Designing a minibinder against a bacterial gamma carbonic anhydrase family protein

The binder covers a surface of this bacterial gamma carbonic anhydrase family protein where loops and strands lie beside a helix. Hydrophobic side chains and exposed backbone make up much of the patch, along with several charged residues.

Target sequence: MSIYALRERKPRFGEGCWVAHNATVIGRVEAGRNVNIWYNAVIRGDNDPIVIGDNTNIQDGSILHNDDGIPLTIGSDVTIGHMVMLHGCTVGDGTLIGINAVVLNNAVIGKHCIIGANALIPEGKVIPDRSLVVGSPGRVIRELSDDEIAGITRNAAHYVANARQYEEELEPLDAAAVLGR

Starting binder, a helical chain of 75 residues: GLSWRTVPGLSDEERAVFREAQEELDAINQELAETGDQAAWDEAYAALYEKFYEWVEEDGSSEAFDVFQSIVFGV

The predicted pose of the binder on its target:
Amino acid sequence: MSIYALRERKPRFGEGCWVAHNATVIGRVEAGRNVNIWYNAVIRGDNDPIVIGDNTNIQDGSILHNDDGIPLTIGSDVTIGHMVMLHGCTVGDGTLIGINAVVLNNAVIGKHCIIGANALIPEGKVIPDRSLVVGSPGRVIRELSDDEIAGITRNAAHYVANARQYEEELEPLDAAAVLGR
Amino acid sequence: GLSWRTVPGLSDEERAVFREAQEELDAINQELAETGDQAAWDEAYAALYEKFYEWVEEDGSSEAFDVFQSIVFGV
Repeated sequence: MSIYALRERKPRFGEGCWVAHNATVIGRVEAGRNVNIWYNAVIRGDNDPIVIGDNTNIQDGSILHNDDGIPLTIGSDVTIGHMVMLHGCTVGDGTLIGINAVVLNNAVIGKHCIIGANALIPEGKVIPDRSLVVGSPGRVIRELSDDEIAGITRNAAHYVANARQYEEELEPLDAAAVLGR
Repeated sequence: GLSWRTVPGLSDEERAVFREAQEELDAINQELAETGDQAAWDEAYAALYEKFYEWVEEDGSSEAFDVFQSIVFGV
């Protein structure tokens, strides 16, 4: 089991959540419905709360943490790509954070944004709603279309379905037998 | 993530376009590894996204759109 209380600070999960067996979730984490947390993710709620809205996915290897006085707040229908580092920031509803991006303290990312792969969002940066952001440091290069936003919504829904598939179909095998040992 | 090689429902044309997109992404990544020029990479990455986004918007299926976003953003 990889979900821990830190004294009275306990993770809370809404209905339909799924957490990979080797993900680590600690302390004051408040997750909505259908949140799915993938392999080797670390969510360490040992300071101010970490809040995760409904249908949000936290993909493999991602790290969520914050400092005292700086909560981490993630909206609903958000995709947090593989290997993402979120530290003490705000991520609006329906945003996609691409693989390997970094978002630092007090950054505010609006609703319905795309943060490109490997982007760095510096401390205190404010990204308006519907922004396409690229680079390290990240800069807004244009506004997103309705079709781009719909694609983000479909991706979040896709991960909710994937988590249900894993919950129903994932089955451990004997590694020695499979590897011929 | 979605794979252009294995996702059902993509046409041969769609798969060829995404092979090209992946090859271009690999090339800009290789250039970054050789030069260390992050600003040049950022520019090329944005240009790659816009080029293939325009094609997918005009000619691609809904499945192609999802695969394209998965390739570019690694999700």

All structures and binding effects here are computed, and only experiments could confirm them. Each step mutates the working design, the best binder so far, and is compared with it.

1. What happens with tyrosine in place of Trp41 and methionine in place of Val75? The result is a large predicted loss. Trp41, in helix 2, only grazes target Ala117, while Val75, at the binder's tail, rests against target Thr79 and Leu96. The variant cannot be placed reliably on the target. Methionine may be too long for that spot, but either mutation could be responsible.

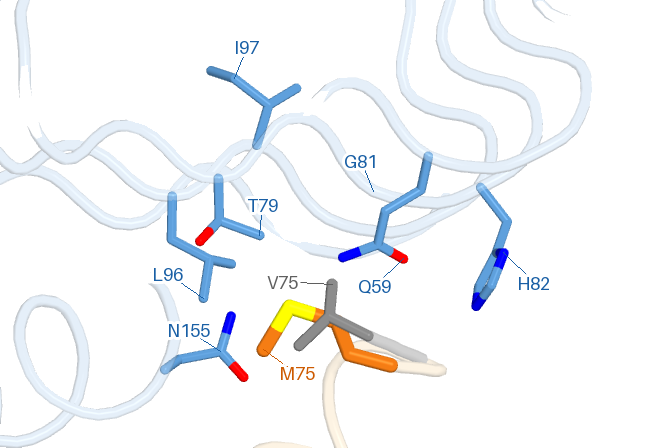
Methionine in place of Val75 near target Thr79 and Leu96, with the old side chain gray, the new one orange and target residues blue. Dashes in these pictures mark polar contacts in a single prediction; a bond that most other predictions lack is treated as absent in the text.

2. How does the binder fare with tyrosine in place of Gly1 and valine in place of Phe73? It takes a large predicted loss. The Gly1 backbone hydrogen-bonds to target Tyr159. Phe73, in helix 3, lies against target Leu96, Ile114 and Gly116 and shares a backbone hydrogen bond with Ile99. No dependable complex emerges, perhaps because valine cannot fill the ring's space, though the tyrosine may also contribute.

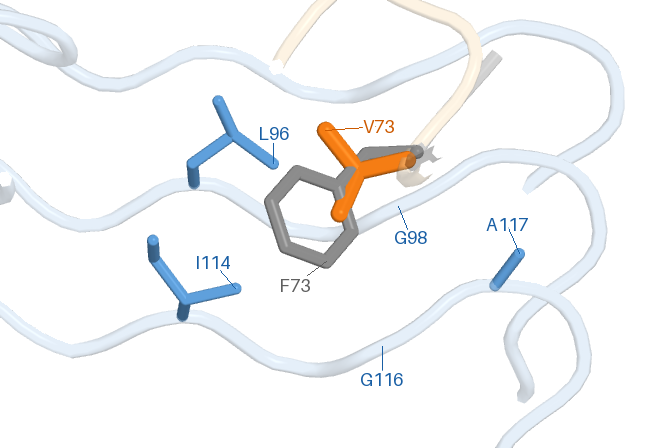
Valine in place of Phe73, beside target Leu96, Ile114 and Gly116.

3. What about glutamine in place of Ser62 and arginine in place of Phe73? A large loss is predicted. Ser62, in helix 3, merely brushes target Arg154. The new contacts are uncertain and the two effects inseparable, but burying arginine's charge in the hydrophobic site of Phe73 would plausibly be costly.

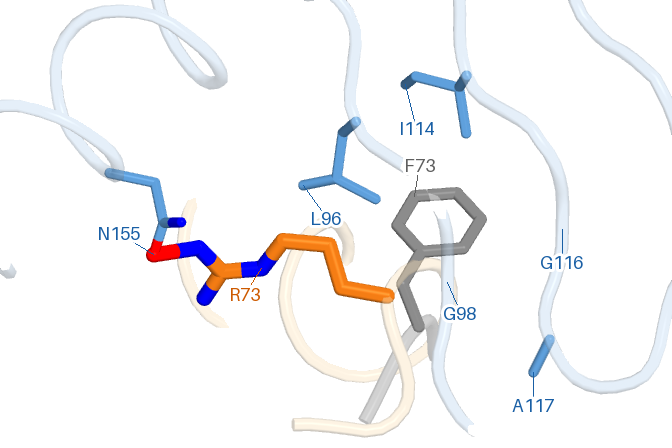
Arginine in place of Phe73, near target Leu96, Ile114 and Asn155.

4. What does tyrosine in place of Phe73 do alone? It brings a large predicted loss, leaving no trustworthy bound arrangement. Only a hydroxyl has been added, which suggests that the site at target Leu96, Ile114 and Gly116 has neither room nor a partner for a polar tip.

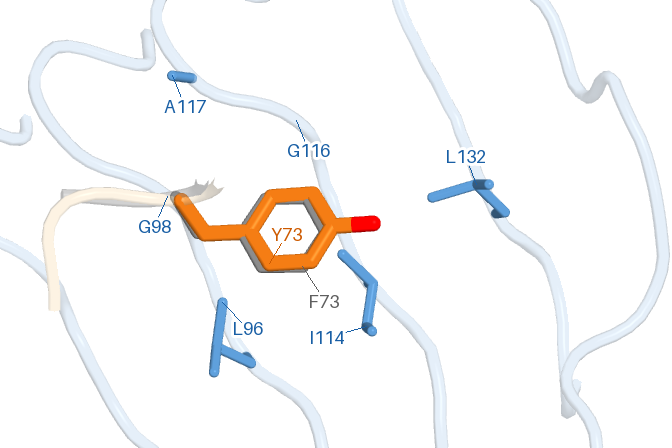
Tyrosine in place of Phe73, near target Leu96, Ile114 and Leu132.

5. What follows from arginine in place of Tyr45? The outcome is a predicted loss. From helix 2, Tyr45 covers target Gly116, Ala117 and Val134 and hydrogen-bonds to the Ala117 backbone. Arginine's contacts cannot be assigned, but a flexible, charged chain probably substitutes poorly for a flat ring holding a hydroxyl in position.

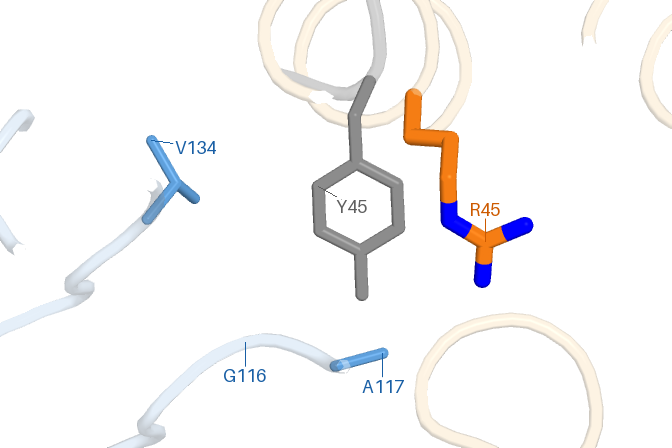
Arginine in place of Tyr45, with target Gly116, Ala117 and Val134.

6. How do leucine in place of Phe65 and phenylalanine in place of Gln69 compare? These helix 3 mutations give a predicted gain, and both enter the working design. Gln69 only skims target Ile114, Glu148, Gly151 and Ile152, whereas Phe69 settles against all four. Leu65 keeps contact with target Asp147 but gives up Glu148, and binder Glu57 no longer presses on the like-charged Asp147. Better filling at position 69 is a likely cause, although this step does not isolate it.

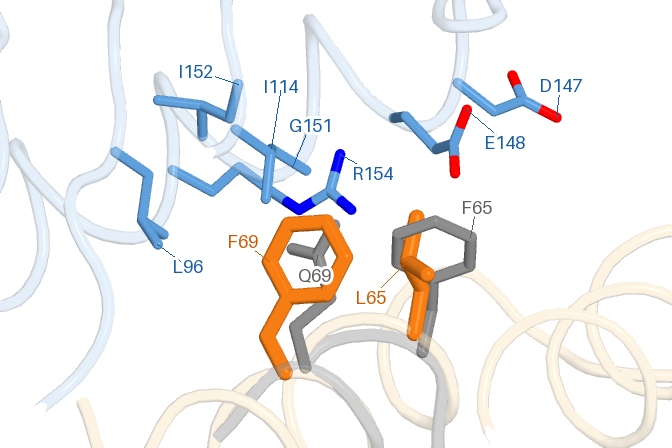
Phenylalanine in place of Gln69 and leucine in place of Phe65, near target Ile114, Asp147, Glu148 and Ile152.

7. What is the effect of asparagine in place of Phe69? A loss is predicted. The ring's contacts with target Ile114, Glu148, Gly151 and Ile152 shrink to a faint touch on Gly151. A short amide apparently leaves this space underfilled.

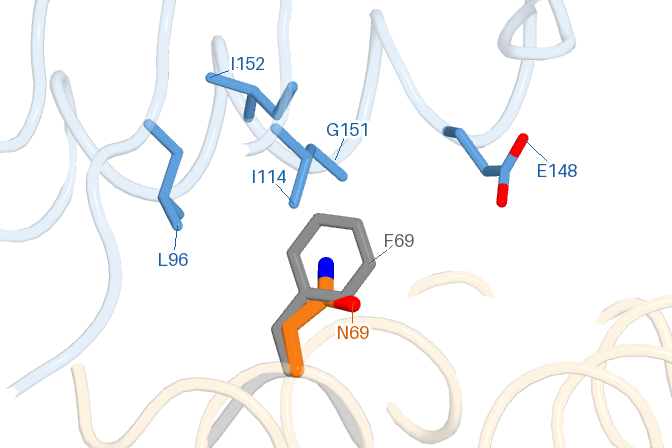
Asparagine in place of Phe69, beside target Ile114, Gly151 and Ile152.

8. What comes of glutamine in place of Glu50 and valine in place of Gly74? Together they cause a large predicted loss. Glu50, in helix 2, forms a salt bridge with target Arg142, and Gly74, in the tail, lightly touches target Gln59, His82 and Ile99. The variant's placement is unresolved. Removing the charge, crowding the tail, or both could explain the result.

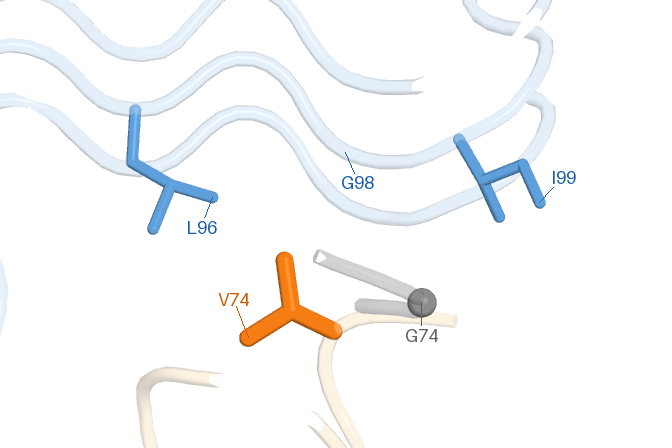
Valine in place of Gly74, overlaid on the working design's pose near target Leu96, Gly98 and Ile99.

9. What about serine in place of Trp41 and isoleucine in place of Tyr53? The predicted loss is large. Trp41 leans on target Asn118 in the working design, while serine finds no lasting contact. Ile53, also in helix 2, still meets target Glu148 but lacks tyrosine's hydrogen bond to Ser145. Binder Glu57 takes over that bond, close to the negative Glu148, and Tyr45 loses its packing against target Ala117. Both lost rings may matter.

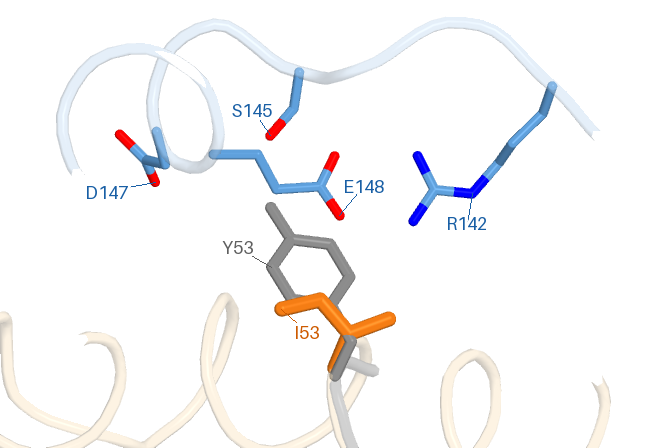
Isoleucine in place of Tyr53, near target Ser145 and Glu148.

10. How does the design respond to asparagine in place of Trp41 and leucine in place of Val75? It shows a large predicted loss, with no reliable docking. Asparagine may not replace the broad ring against target Asn118, and leucine may fit Thr79 and Leu96 less neatly than valine. As in step 1, the two effects are entangled.

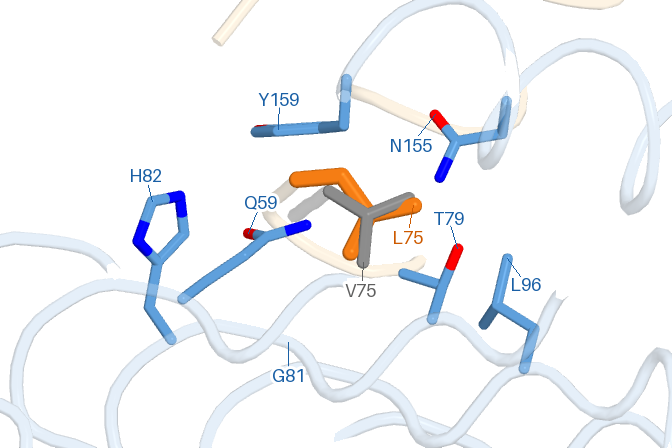
Leucine in place of Val75, near target Thr79, His82 and Leu96.

11. What does phenylalanine in place of Tyr45 do? It produces a predicted loss. The ring still meets target Val134, but the Ala117 backbone hydrogen bond disappears, along with packing against Gly116 and Ala117. The hydroxyl seems to anchor the ring against this loop.

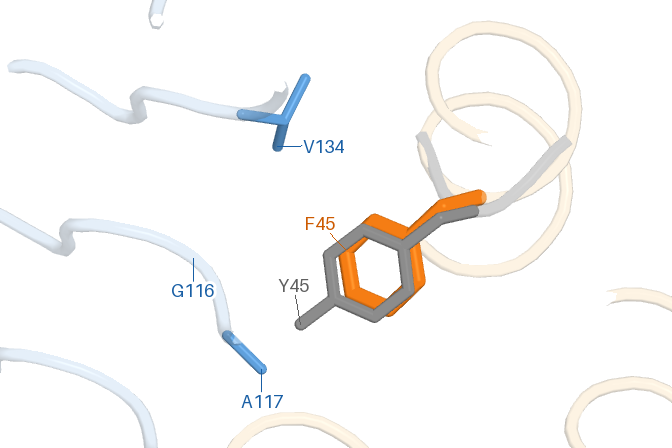
Phenylalanine in place of Tyr45, with target Gly116, Ala117 and Val134.

12. What results from isoleucine in place of Gly1 and tryptophan in place of Phe69? A large predicted loss follows. Gly1 now only grazes target Tyr159, while Phe69 fits between target Ile114 and the target helix. Tryptophan may be too bulky there, but the new contacts are unknown and isoleucine could share the blame.

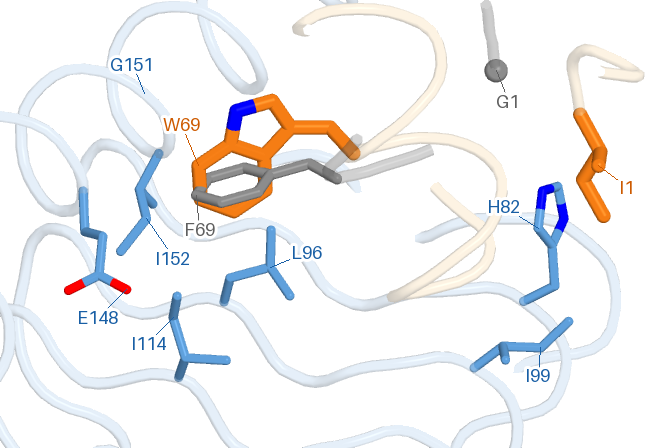
Tryptophan in place of Phe69 and isoleucine in place of Gly1, with target His82, Ile114 and Ile152.

13. What happens with tryptophan in place of Glu50 and glutamine in place of Asp66? The pair gives a large predicted loss and no credible complex. Glu50 pairs with target Arg142, and Asp66, in helix 3, with target Arg154. Neutral replacements cannot keep these salt bridges, a plausible cause, though tryptophan's bulk may add to it.

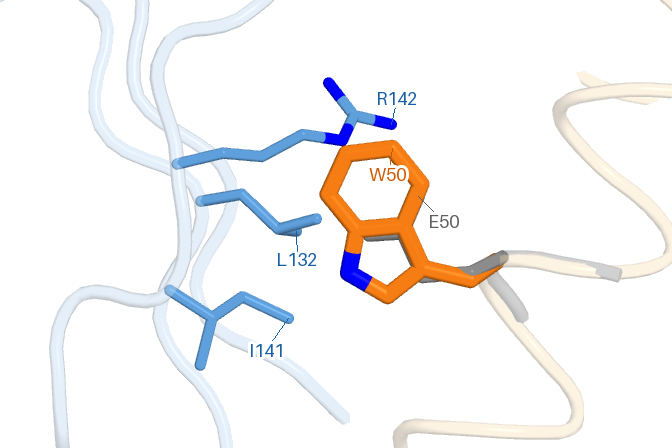
Tryptophan in place of Glu50, overlaid on the working design's pose near target Leu132, Ile141 and Arg142.

14. How do aspartate in place of Phe69 and asparagine in place of Val75 fare? The prediction is a large loss, with the binder's position left unclear. Two hydrophobic contacts, at target Ile114 and Leu96, are handed to polar side chains that are costly to bury. Aspartate might also repel target Glu148.

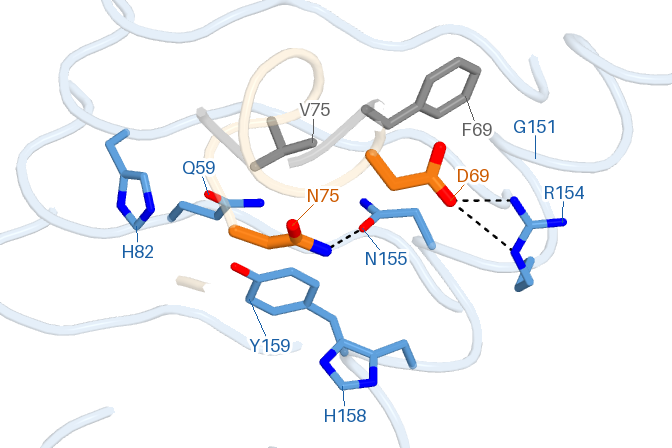
Asparagine in place of Val75 and aspartate in place of Phe69, with target His82, Gly151 and Asn155.

15. What is the effect of leucine in place of Phe18? It yields a predicted gain and joins the working design. Neither side chain at this helix 1 position makes sustained contact with the target, so the contacts do not explain the result. An effect on the binder's own packing is possible.

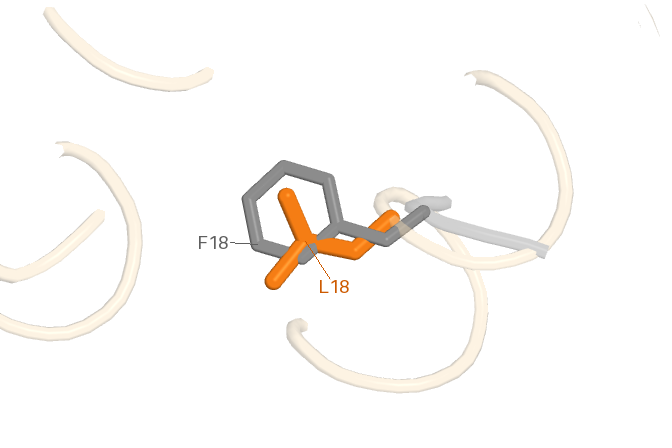
Leucine in place of Phe18, with no target residue close enough to draw.

16. What about arginine in place of Tyr53 and histidine in place of Val75? A large loss is predicted. Arg53 trades the hydrogen bond to target Ser145 for a salt bridge with Glu148, but sits near the positive Arg142. His75 keeps contact with target Thr79 and Leu96 and hydrogen-bonds to target Gln59. Meanwhile binder Glu57 bonds to Ser145 beside the negative Glu148, and Phe69 slips off target Ile152. Repulsion and poorer packing may outweigh the new bonds.

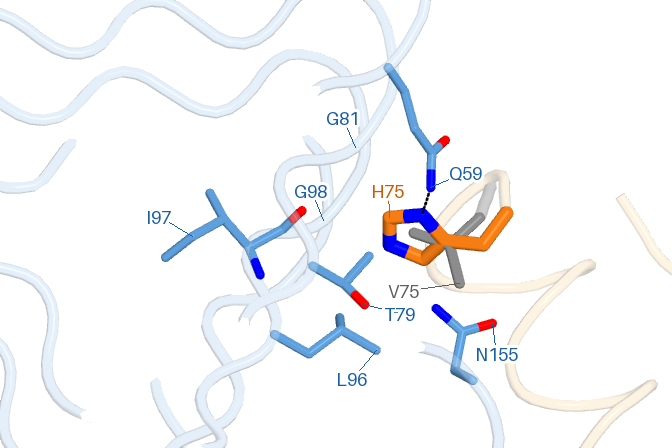
Histidine in place of Val75, near target Gln59, Thr79 and Leu96.

17. What follows from threonine in place of Asp42 and histidine in place of Phe69? Predicted binding is essentially unchanged, and neither is kept. In helix 2, Asp42 touches target Gly135 and hydrogen-bonds to the Ser136 backbone; threonine loses that bond but adds contact with Val134. His69 retains only target Glu148. Binder Tyr49 gains packing against Glu148, while Gly74 loses a backbone hydrogen bond to target His82. These changes may offset one another, with histidine's ring partly standing in for phenylalanine's.

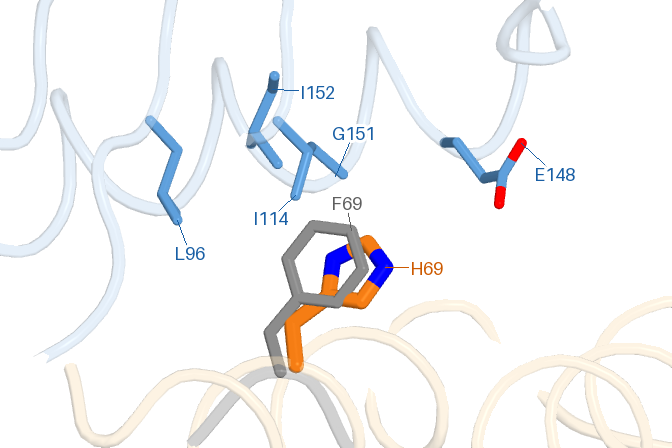
Histidine in place of Phe69, near target Ile114, Glu148 and Ile152.

18. What comes of glutamate in place of Gln22 and asparagine in place of Asp59? There is a predicted gain, and both are carried forward. These binder positions, in helices 1 and 2, have no persistent target contact before or after. The interface offers no explanation, and neither mutation can be credited alone.

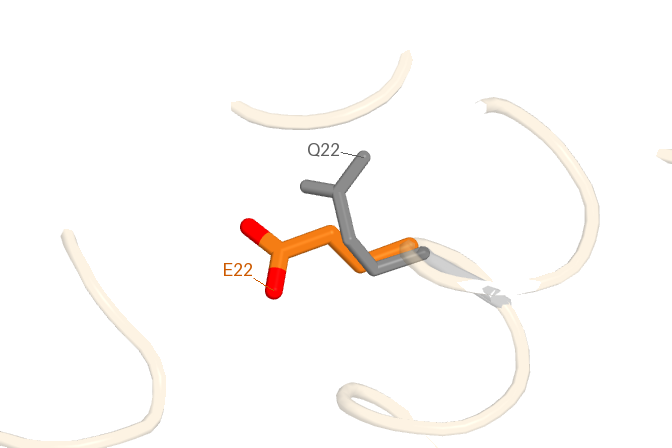
Glutamate in place of Gln22, with no target residue close enough to draw.

The best design overall carries Leu18, Glu22, Asn59, Leu65 and Phe69. It shows a large predicted gain over the start and a confidently modelled interface.

Final sequence: GLSWRTVPGLSDEERAVLREAEEELDAINQELAETGDQAAWDEAYAALYEKFYEWVEENGSSEALDVFFSIVFGV

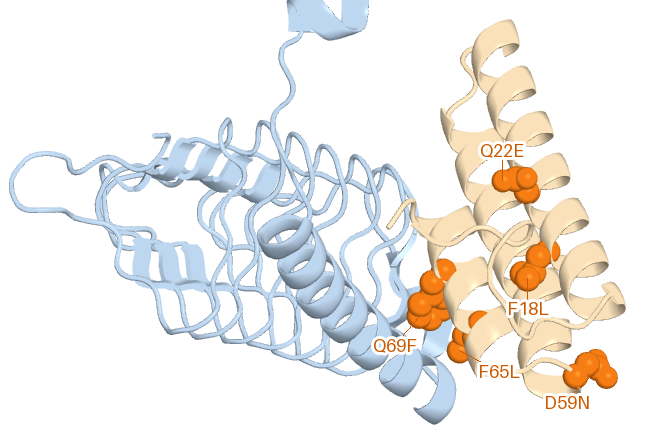
The final complex, with the target pale blue, the binder pale orange and side chains that differ from the start as orange spheres.

The predictions favor a binder whose helices 2 and 3 and tail carry the interface. They prefer phenylalanine at 73, against target Leu96 and Ile114, and tyrosine at 45, bonded to the target's Ala117 backbone: a hydroxyl hurts at the first site and helps at the second. Position 69 suits a medium-sized ring, with phenylalanine making the fullest contact and histidine tolerated alongside Thr42.

Around these, the favored design pairs Glu50 and Asp66 with target Arg142 and Arg154, and bonds Tyr49 and Tyr53 to target Glu148 and Ser145. It keeps Trp41 on target Asn118 and a compact Gly74 and Val75 tail by target His82 and Leu96. Support for these is less direct, coming from paired mutations or contacts alone. The predictions argue against polar groups at 73, short polar residues at 69, and probably a bulkier tail, lost salt bridges or like charges brought together.